# Substitutions in a nanobody directed at 7,8-dihydroneopterin aldolase

A helical glutamate, approached by all three binding loops (CDRs) of the starting nanobody, distinguishes this site on 7,8-dihydroneopterin aldolase from Bacillaceae. All structures and binding outcomes described here are computed, not measured.

Target sequence: MDKIHVKGMKFYGYHGLYPEENKLGQRYIVHLTIETDLSKAGKTDHMDNSIDYGRIYEVTKEIVEGRARKLVEALAEDIASQLFHAFPTINGINVEIEKPEAPIPGQFDAVGVEIYRENPL

Starting nanobody: EVKLVESGGGLVQPGGSLRLSCAASGSLSDFLIMGWYRQTPGKQRDLVANILIRGSQYYGDSVKGRFTISRDNTKNTVYLQMNSLKPEDTAVYYCYGTRFDGQEYWGQGTQVTVSS

Here is the predicted structure of the unmutated complex.
Amino acid sequence: MDKIHVKGMKFYGYHGLYPEENKLGQRYIVHLTIETDLSKAGKTDHMDNSIDYGRIYEVTKEIVEGRARKLVEALAEDIASQLFHAFPTINGINVEIEKPEAPIPGQFDAVGVEIYRENPL
Amino acid sequence: EVKLVESGGGLVQPGGSLRLSCAASGSLSDFLIMGWYRQTPGKQRDLVANILIRGSQYYGDSVKGRFTISRDNTKNTVYLQMNSLKPEDTAVYYCYGTRFDGQEYWGQGTQVTVSS
């Protein structure tokens, strides 16, 4: 399956189970891999046959910078679900969310989740 | 409870125009995506158009250039302006929306018939 990548989208959000996370916020990094057929767009060189990266960014931004969620798993589910509604022709979506500043004792680059969902529509 | 109610359907001649409205009983600002699907008997629902909260529009191939979607958050209403209507546009048109929490809402549908 052909893929669109939107990597390294950086946001500031107030998600988390700890009150400090909800008050202070932290950085979130989102990586998307979108499975869809790119052959028609590539053969016709016409934007109407492709998926707009800017629109993908807008949907993701509204979710990550919107109402706080307790779990990043829920955030990832919301991103996948809303992208399927925004672009019903997408076949599958991989969502990776990183929290580089998560308030967990230890030395790491980031913690996070990665999910894959097929289009249920 | 949020409800979506369509209006503006009816009978129209080929080449004519109709404007569909979808009124939400709650605040439209809670909806990231609003839009329209249509269904003819014996066929699957087709995406007609959708619009994001900040106004970004998306159209199905068969309606591009002829239909325009818009949303008025102050009136809690989404509009579908349908111009240059064809017999192939005959269908039940359903309003839909998704809230930021991922919940889907659908209207009951309004009939549009394009016939001479």
């Amino acid at each position: 399956m052909d893929k669109i990548h939107v990597k390294g989208m950086k946001f500031y959000g107030y998600h988390g189970l700890y009150p400090e996370e909800n008050k202070l916020g932290q950085r979130y990094i989102v990586h998307l891999t979108i499975e869809t057929d790119l052959s028609k767009a590539g053969k016709t060189d016409h934007m109407d046959n492709s998926i707009d990266y800017g629109r993908i960014y807008e949907v993701t931004k509204e979710i990550v910078e919107g109402r706080a969620r307790k779990l990043v798993e829920a955030l990832a589910e919301d991103i996948a679900s809303q992208l399927f509604h925004a672009f019903p022709t997408i076949n599958g979506i991989n969502v990776e969310i990183e929290k580089p500043e998560a308030p967990i004792p230890g030395q790491f680059d980031a913690v996070g989740v990665e999910i894959y969902r097929e289009n249920p529509l | 409870e949020v409800k979506l109610v369509e209006s503006g359907g009816g009978l129209v001649q080929p080449g004519g125009s109709l404007r569909l409205s979808c009124a939400a009983s709650g605040s439209l600002s809670d909806f990231l995506i609003m839009g329209w699907y249509r269904q003819t008997p014996g066929k699957q629902r087709d995406l007609v158009a959708n619009i994001l909260i900040r106004g970004s529009q998306y159209y199905g191939d068969s309606v591009k250039g002829r239909f325009t979607i818009s949303r008025d958050n102050t009136k809690n209403t989404v509009y579908l302006q349908m111009n240059s209507l064809k017999p192939e546009d005959t269908a039940v048109y359903y309003c839909y929306g998704t809230r930021f929490d991922g919940q889907e809402y659908w209207g009951q549908g309004t009939q549009v018939t394009v016939s001479s």

Numbering is sequential along each chain, not by an antibody scheme. The glutamate is target Glu62, which shares the site with target Arg55, Gln82 and His85. Substitutions are always in the binder, and each mutant is compared with the reference, the best design so far.

## 1. Leu32 to Val, Phe100 to Tyr

This mutant's engagement with the target likely fades. In CDR1, the shorter Val32 keeps target Ile63 and Gln82 but no longer reaches Glu62. In CDR3, Tyr100 hydrogen-bonds to target Glu62 but gives up a backbone bond to Arg69. The new polar contact may not repay these losses, and the starting design remains the reference.

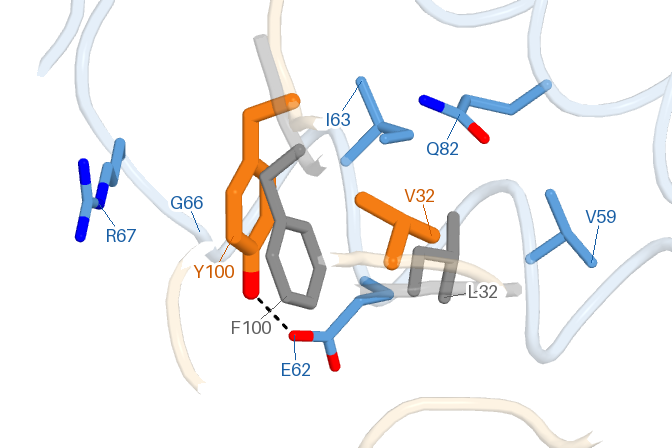
Phe100 to Tyr and Leu32 to Val near target Glu62, Ile63 and Arg67, with old side chains gray, new ones orange and target residues blue. Throughout, dashed lines are the polar contacts of just the one model drawn; the description keeps to bonds found in a majority of the models.

## 2. Ile51 to Phe, Tyr58 to His, Gly102 to Tyr

Predicted binding after these substitutions deteriorates sharply. Position 51 stays marginal, while His58 loses the tyrosine's packing against target Arg55 and Phe87. Tyr102 gains contact with target Ile63, Asp78 and Gln82, but binder Arg99 loses its backbone bond to Gln82, suggesting that the ring displaces CDR3.

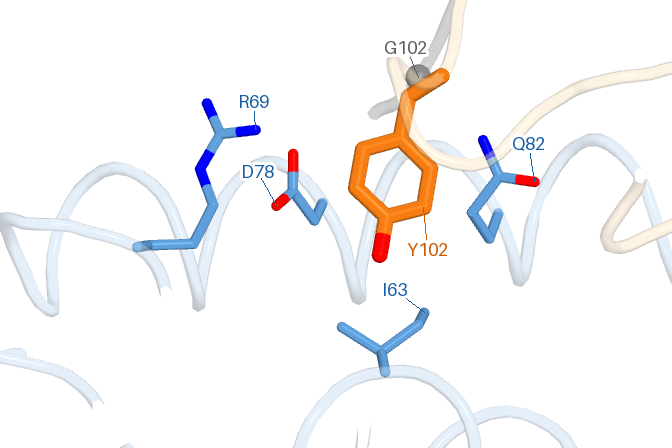
Gly102 to Tyr beside target Ile63, Asp78 and Gln82.

## 3. Ile53 to Val, Ser56 to Ile

The expected effect on affinity is strongly detrimental. In the reference, Ile53 rests on target Glu62, and Ser56 hydrogen-bonds to target Arg55 through backbone and side chain. Losing the hydroxyl may matter, but the mutant cannot be placed reliably on the target, leaving the cause uncertain.

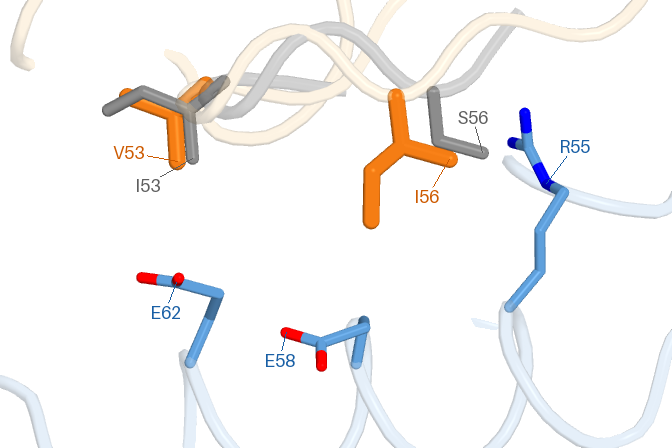
Ser56 to Ile and Ile53 to Val with target Arg55, Glu58 and Glu62.

## 4. Leu32 to Tyr, Arg54 to Tyr

The double tyrosine mutant's engagement likely fades greatly, and no dependable complex emerges. Leu32 ordinarily sits against target Glu62, Ile63 and Gln82, where tyrosine may fit poorly. Replacing Arg54 also removes the positive charge that pairs with target Glu62.

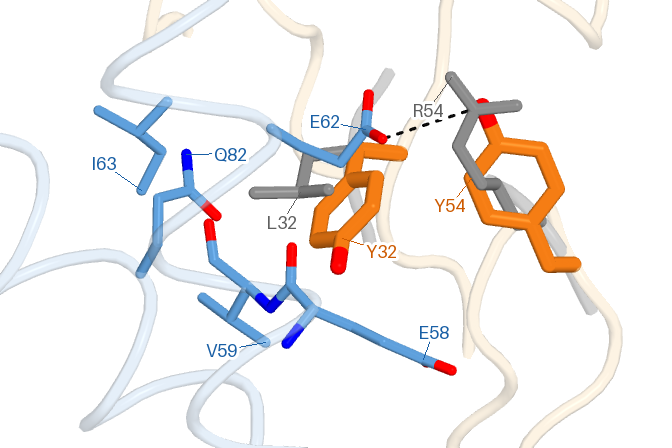
Leu32 to Tyr and Arg54 to Tyr around target Glu62, Ile63 and Gln82.

## 5. Ile53 to Leu, Tyr58 to Asn, Gly102 to Ser

Modelled binding deteriorates with this set. Asn58 and Ser102 gain hydrogen bonds to target Arg55 and Asp78, respectively, but Leu53 only grazes target Glu62. Target Arg55 also loses its bond to binder Asn50, its packing with Leu52 and its bond to the Ser56 backbone, an apparently unfavorable exchange.

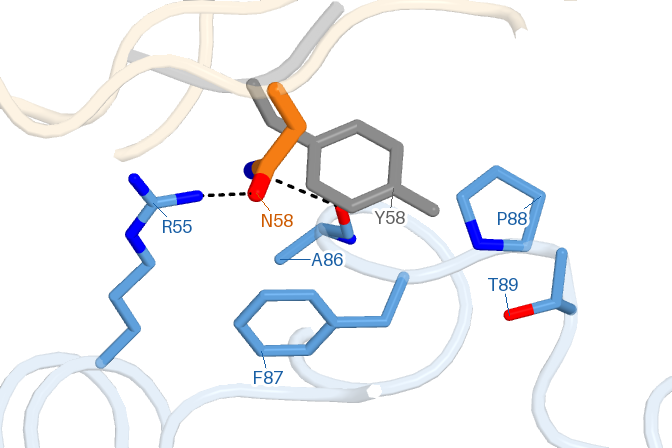
Tyr58 to Asn near target Arg55 and Phe87.

## 6. Leu52 to Phe, Thr98 to Lys

The computed effect on affinity is severely detrimental. In the reference, Leu52 lies against target Arg55, Glu58 and Val59, while Thr98 hydrogen-bonds to target Gln82 and touches His85. Both replacements are larger and may crowd the helices, although there is no trustworthy pose to confirm this.

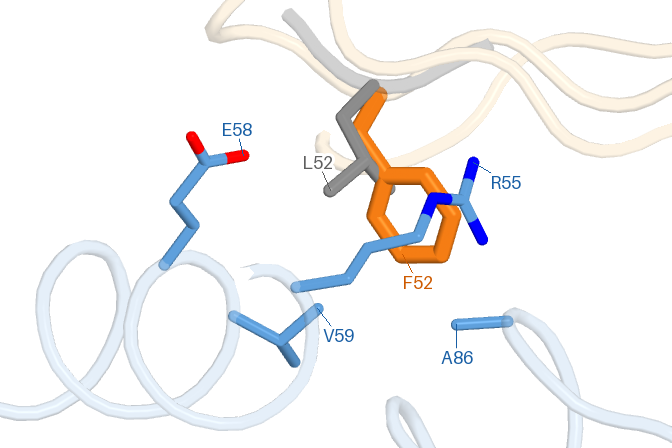
Leu52 to Phe, overlaid on the reference pose, with target Arg55, Glu58 and Val59.

## 7. Arg99 to Ser, Phe100 to Met, Asp101 to Glu

This CDR3 mutant's engagement likely intensifies. Ser99 preserves the backbone bond to target Gln82, and Met100 still rests on target Glu62, though without the backbone bond to Arg69. The longer Glu101 now reaches target Arg67. Removing a positive charge and extending a carboxylate plausibly suits this arginine-bearing target loop, but no substitution is tested alone. All three pass into the new reference.

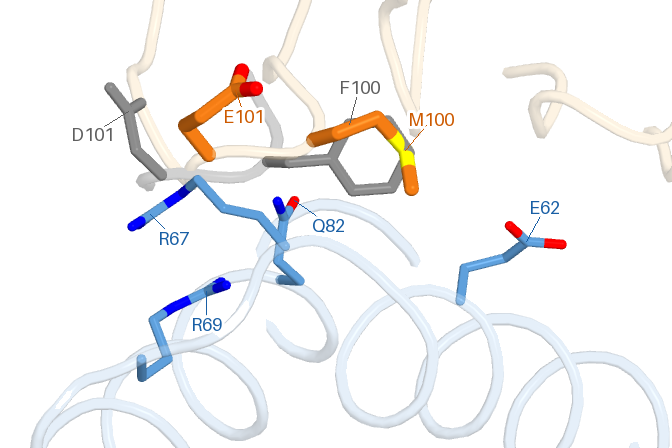
Phe100 to Met and Asp101 to Glu beside target Glu62, Arg67 and Arg69.

## 8. Leu52 to Tyr, Gly102 to Ser

Predicted binding deteriorates steeply after this pair, and the binder's placement becomes uncertain. Gly102 has little target contact to lose, whereas Leu52 lies directly on the helix bearing target Val59. As in mutant 6, an aromatic ring may be too bulky there.

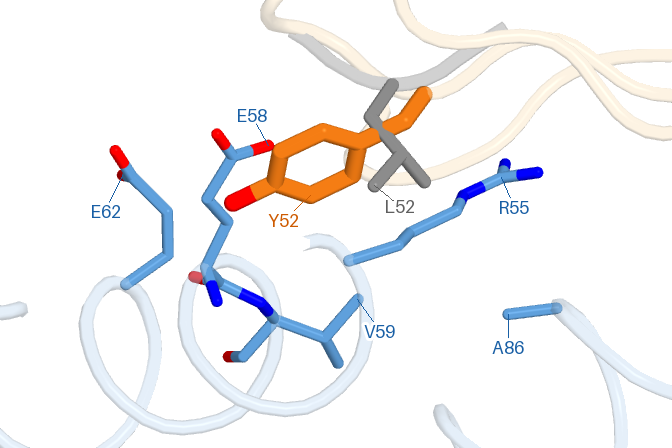
Leu52 to Tyr with target Arg55, Glu58 and Val59.

## 9. Ile51 to Leu, Tyr58 to Ser

The expected effect on affinity is highly detrimental. Both original residues only brush target Arg55 in the current reference; Ser58 still does, while Leu51 has no persistent contact. Binder Ser56 loses its backbone bond to that arginine, but these small changes do not readily explain so large a decline.

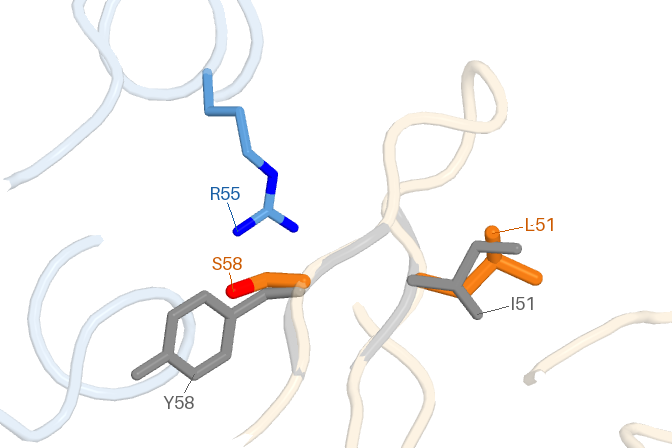
Tyr58 to Ser and Ile51 to Leu near target Arg55.

## 10. Ile53 to Lys, Ser56 to Ala, Glu101 to Trp

This mutant's engagement likely fades markedly. Lys53 trades packing for a salt bridge with target Glu62, and Trp101 lies against target Arg67 and Arg69. However, Ala56 loses the serine's hydrogen bonds to target Arg55. That loss, with the removal of a negative charge beside the arginine loop, may outweigh the gains.

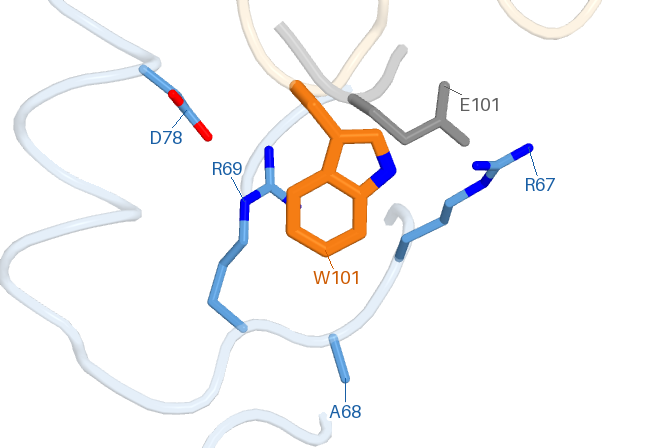
Glu101 to Trp beside target Arg67 and Arg69.

## 11. Asn50 to Tyr, Gly55 to Arg

Computed binding deteriorates greatly, with no credible bound arrangement. Asn50 normally links target Arg55 and the Ala86 backbone through hydrogen bonds, a geometry tyrosine is unlikely to reproduce. The binder's new arginine also replaces a flexible glycine and could distort CDR2.

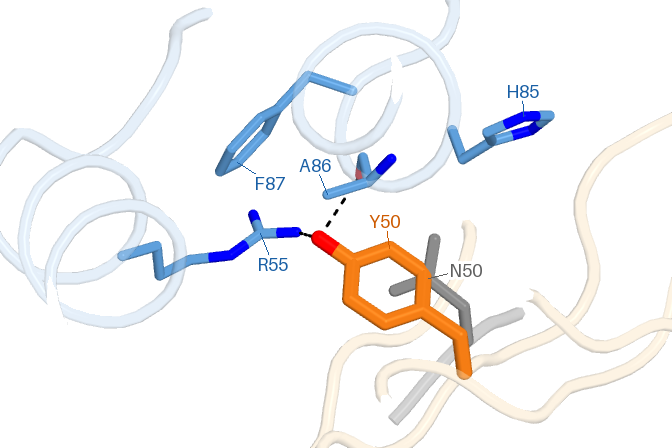
Asn50 to Tyr among target Arg55, His85 and Ala86.

## 12. Tyr58 to Ala, Gly102 to Ala

The predicted effect on affinity is beneficial. Position 58 remains at the fringe of target Arg55, while Ala102 packs against target Asp78 and Gln82, which glycine scarcely reaches. A methyl group may fill a small space and steady CDR3, although Ala58 could also contribute. Both alanines join the reference.

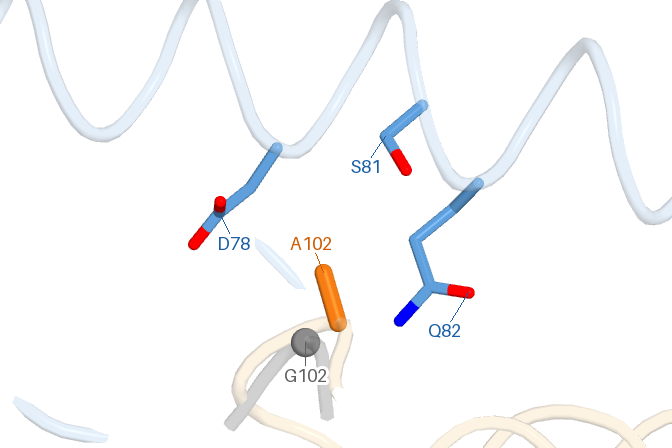
Gly102 to Ala with target Asp78, Ser81 and Gln82.

## 13. Leu32 to Phe, Asn50 to Asp, Met100 to Phe

This mutant's engagement likely fades sharply. Phe32 adds contact with target Val59, Asp50 forms a salt bridge with target Arg55 but releases the Ala86 backbone, and Phe100 leaves target Glu62 for Arg67. Binder Ile33, Leu47 and Ile53 lose their packing on target His85, Pro88 and Glu62, respectively, suggesting that the whole interface shifts.

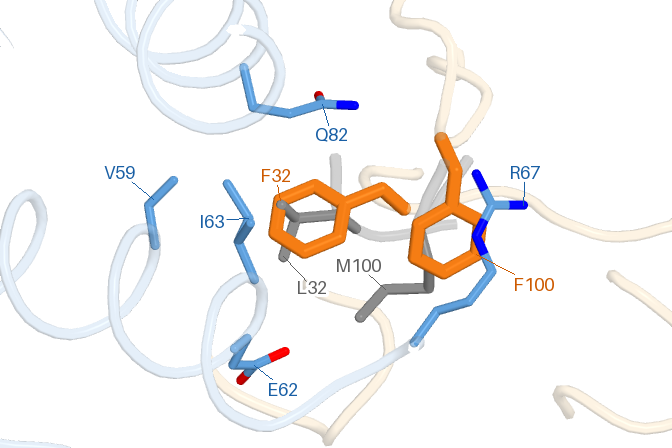
Leu32 to Phe and Met100 to Phe near target Val59, Glu62 and Arg67.

## 14. Tyr96 to Phe, Met100 to Tyr

Modelled binding deteriorates after these substitutions. Lacking a hydroxyl, Phe96 cannot hydrogen-bond to the target His85 backbone. Tyr100 bonds to target Glu62 but lacks the backbone bond to Arg69 that Met100 makes in the current reference. Either loss could be responsible.

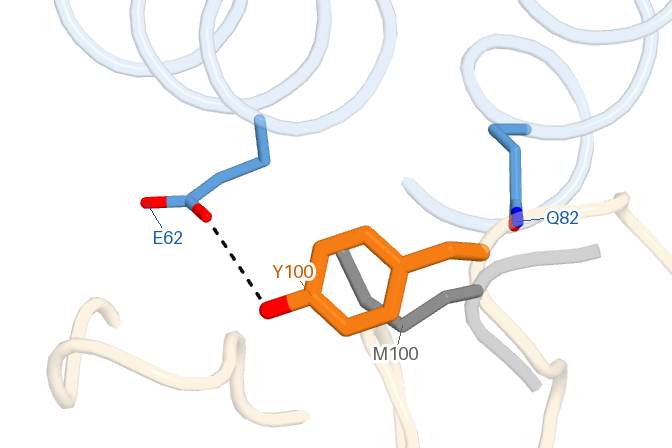
Met100 to Tyr with target Glu62 and Gln82.

## 15. Gln57 to Trp, Tyr96 to Ser, Met100 to Thr

The expected effect on affinity is strongly detrimental. Position 57 stays peripheral, and Ser96 appears too short to reach target His85. Thr100 keeps the backbone bond to target Arg69 but no longer covers Glu62, and binder Ala102 slips off target Gln82. Together, these changes suggest a loosened CDR3.

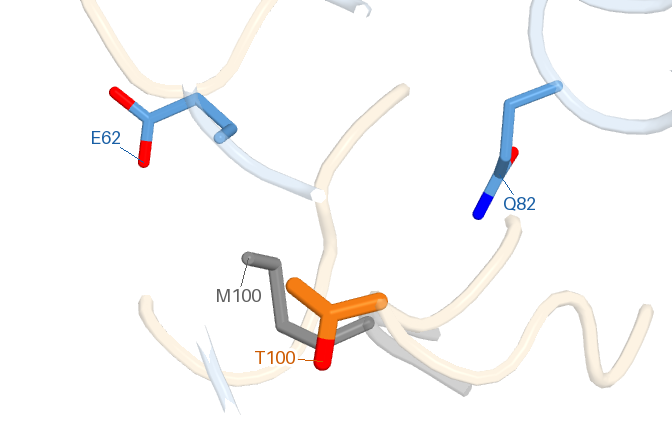
Met100 to Thr near target Glu62 and Gln82.

## 16. Gly55 to Pro, Ser56 to Leu, Tyr96 to Phe

This mutant's engagement likely fades. Binder Pro55 makes no lasting contact, while Leu56 and Phe96 exchange side-chain hydrogen bonds for packing on target Arg55 and His85, respectively. Binder Arg54 and Met100 also stop packing against target Glu62. Nonpolar contact seems an incomplete replacement for the hydroxyls, though proline may contribute.

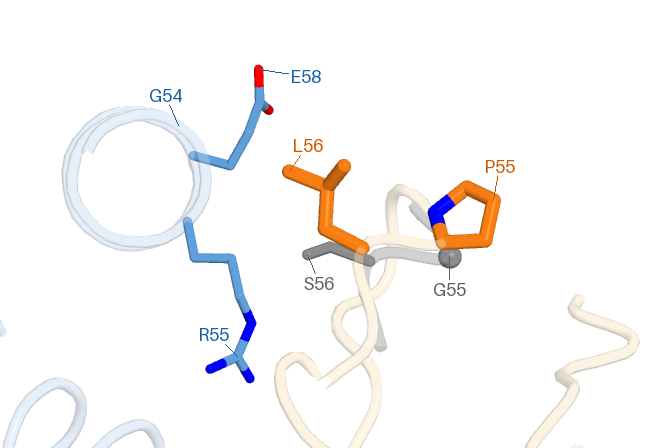
Ser56 to Leu and Gly55 to Pro beside target Arg55 and Glu58.

## The resulting design and the site's preferences

Mutant 12 is the best design overall, carrying Ala58, Ser99, Met100, Glu101 and Ala102. It is predicted to bind far better than the starting nanobody, with a confidently modelled interface.

Final sequence: EVKLVESGGGLVQPGGSLRLSCAASGSLSDFLIMGWYRQTPGKQRDLVANILIRGSQAYGDSVKGRFTISRDNTKNTVYLQMNSLKPEDTAVYYCYGTSMEAQEYWGQGTQVTVSS

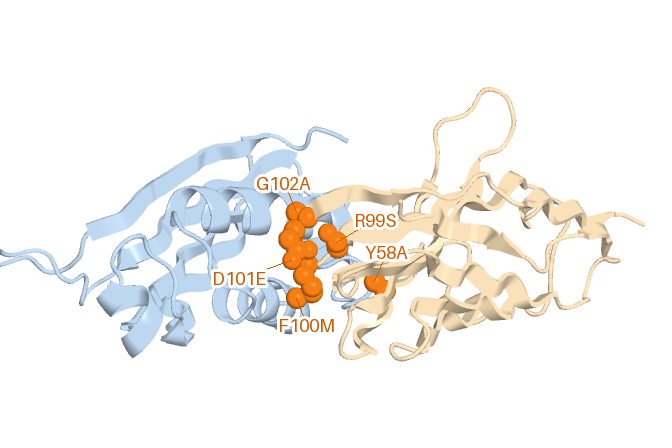
The final complex, with the target pale blue, the binder pale orange and side chains that differ from the start as orange spheres.

The predictions favor aliphatic side chains against the helix bearing target Glu62, supplied by binder Leu32, Leu52, Ile53 and Met100, with Arg54 providing the opposite charge. Target Arg55 is best served by small, neutral hydrogen-bonding residues, binder Asn50 and Ser56. Along the helix bearing target Gln82 and His85, the favored binder combines hydrogen bonds from Tyr96, Thr98 and the Ser99 backbone with packing from Ile33 and a compact Ala102. At the edges, binder Glu101 and Lys64 form salt bridges with target Arg67 and Asp48, respectively.

The predictions disfavor mutants with aromatic rings at binder positions 32, 50 or 52, without the hydroxyls at 56 or 96, or with a replacement for Ile53 or Met100. Because every mutant combines substitutions, these positional preferences remain inferences. Overall, the models favor modest additions that preserve the central hydrogen bonds and packing over new contacts gained at their expense.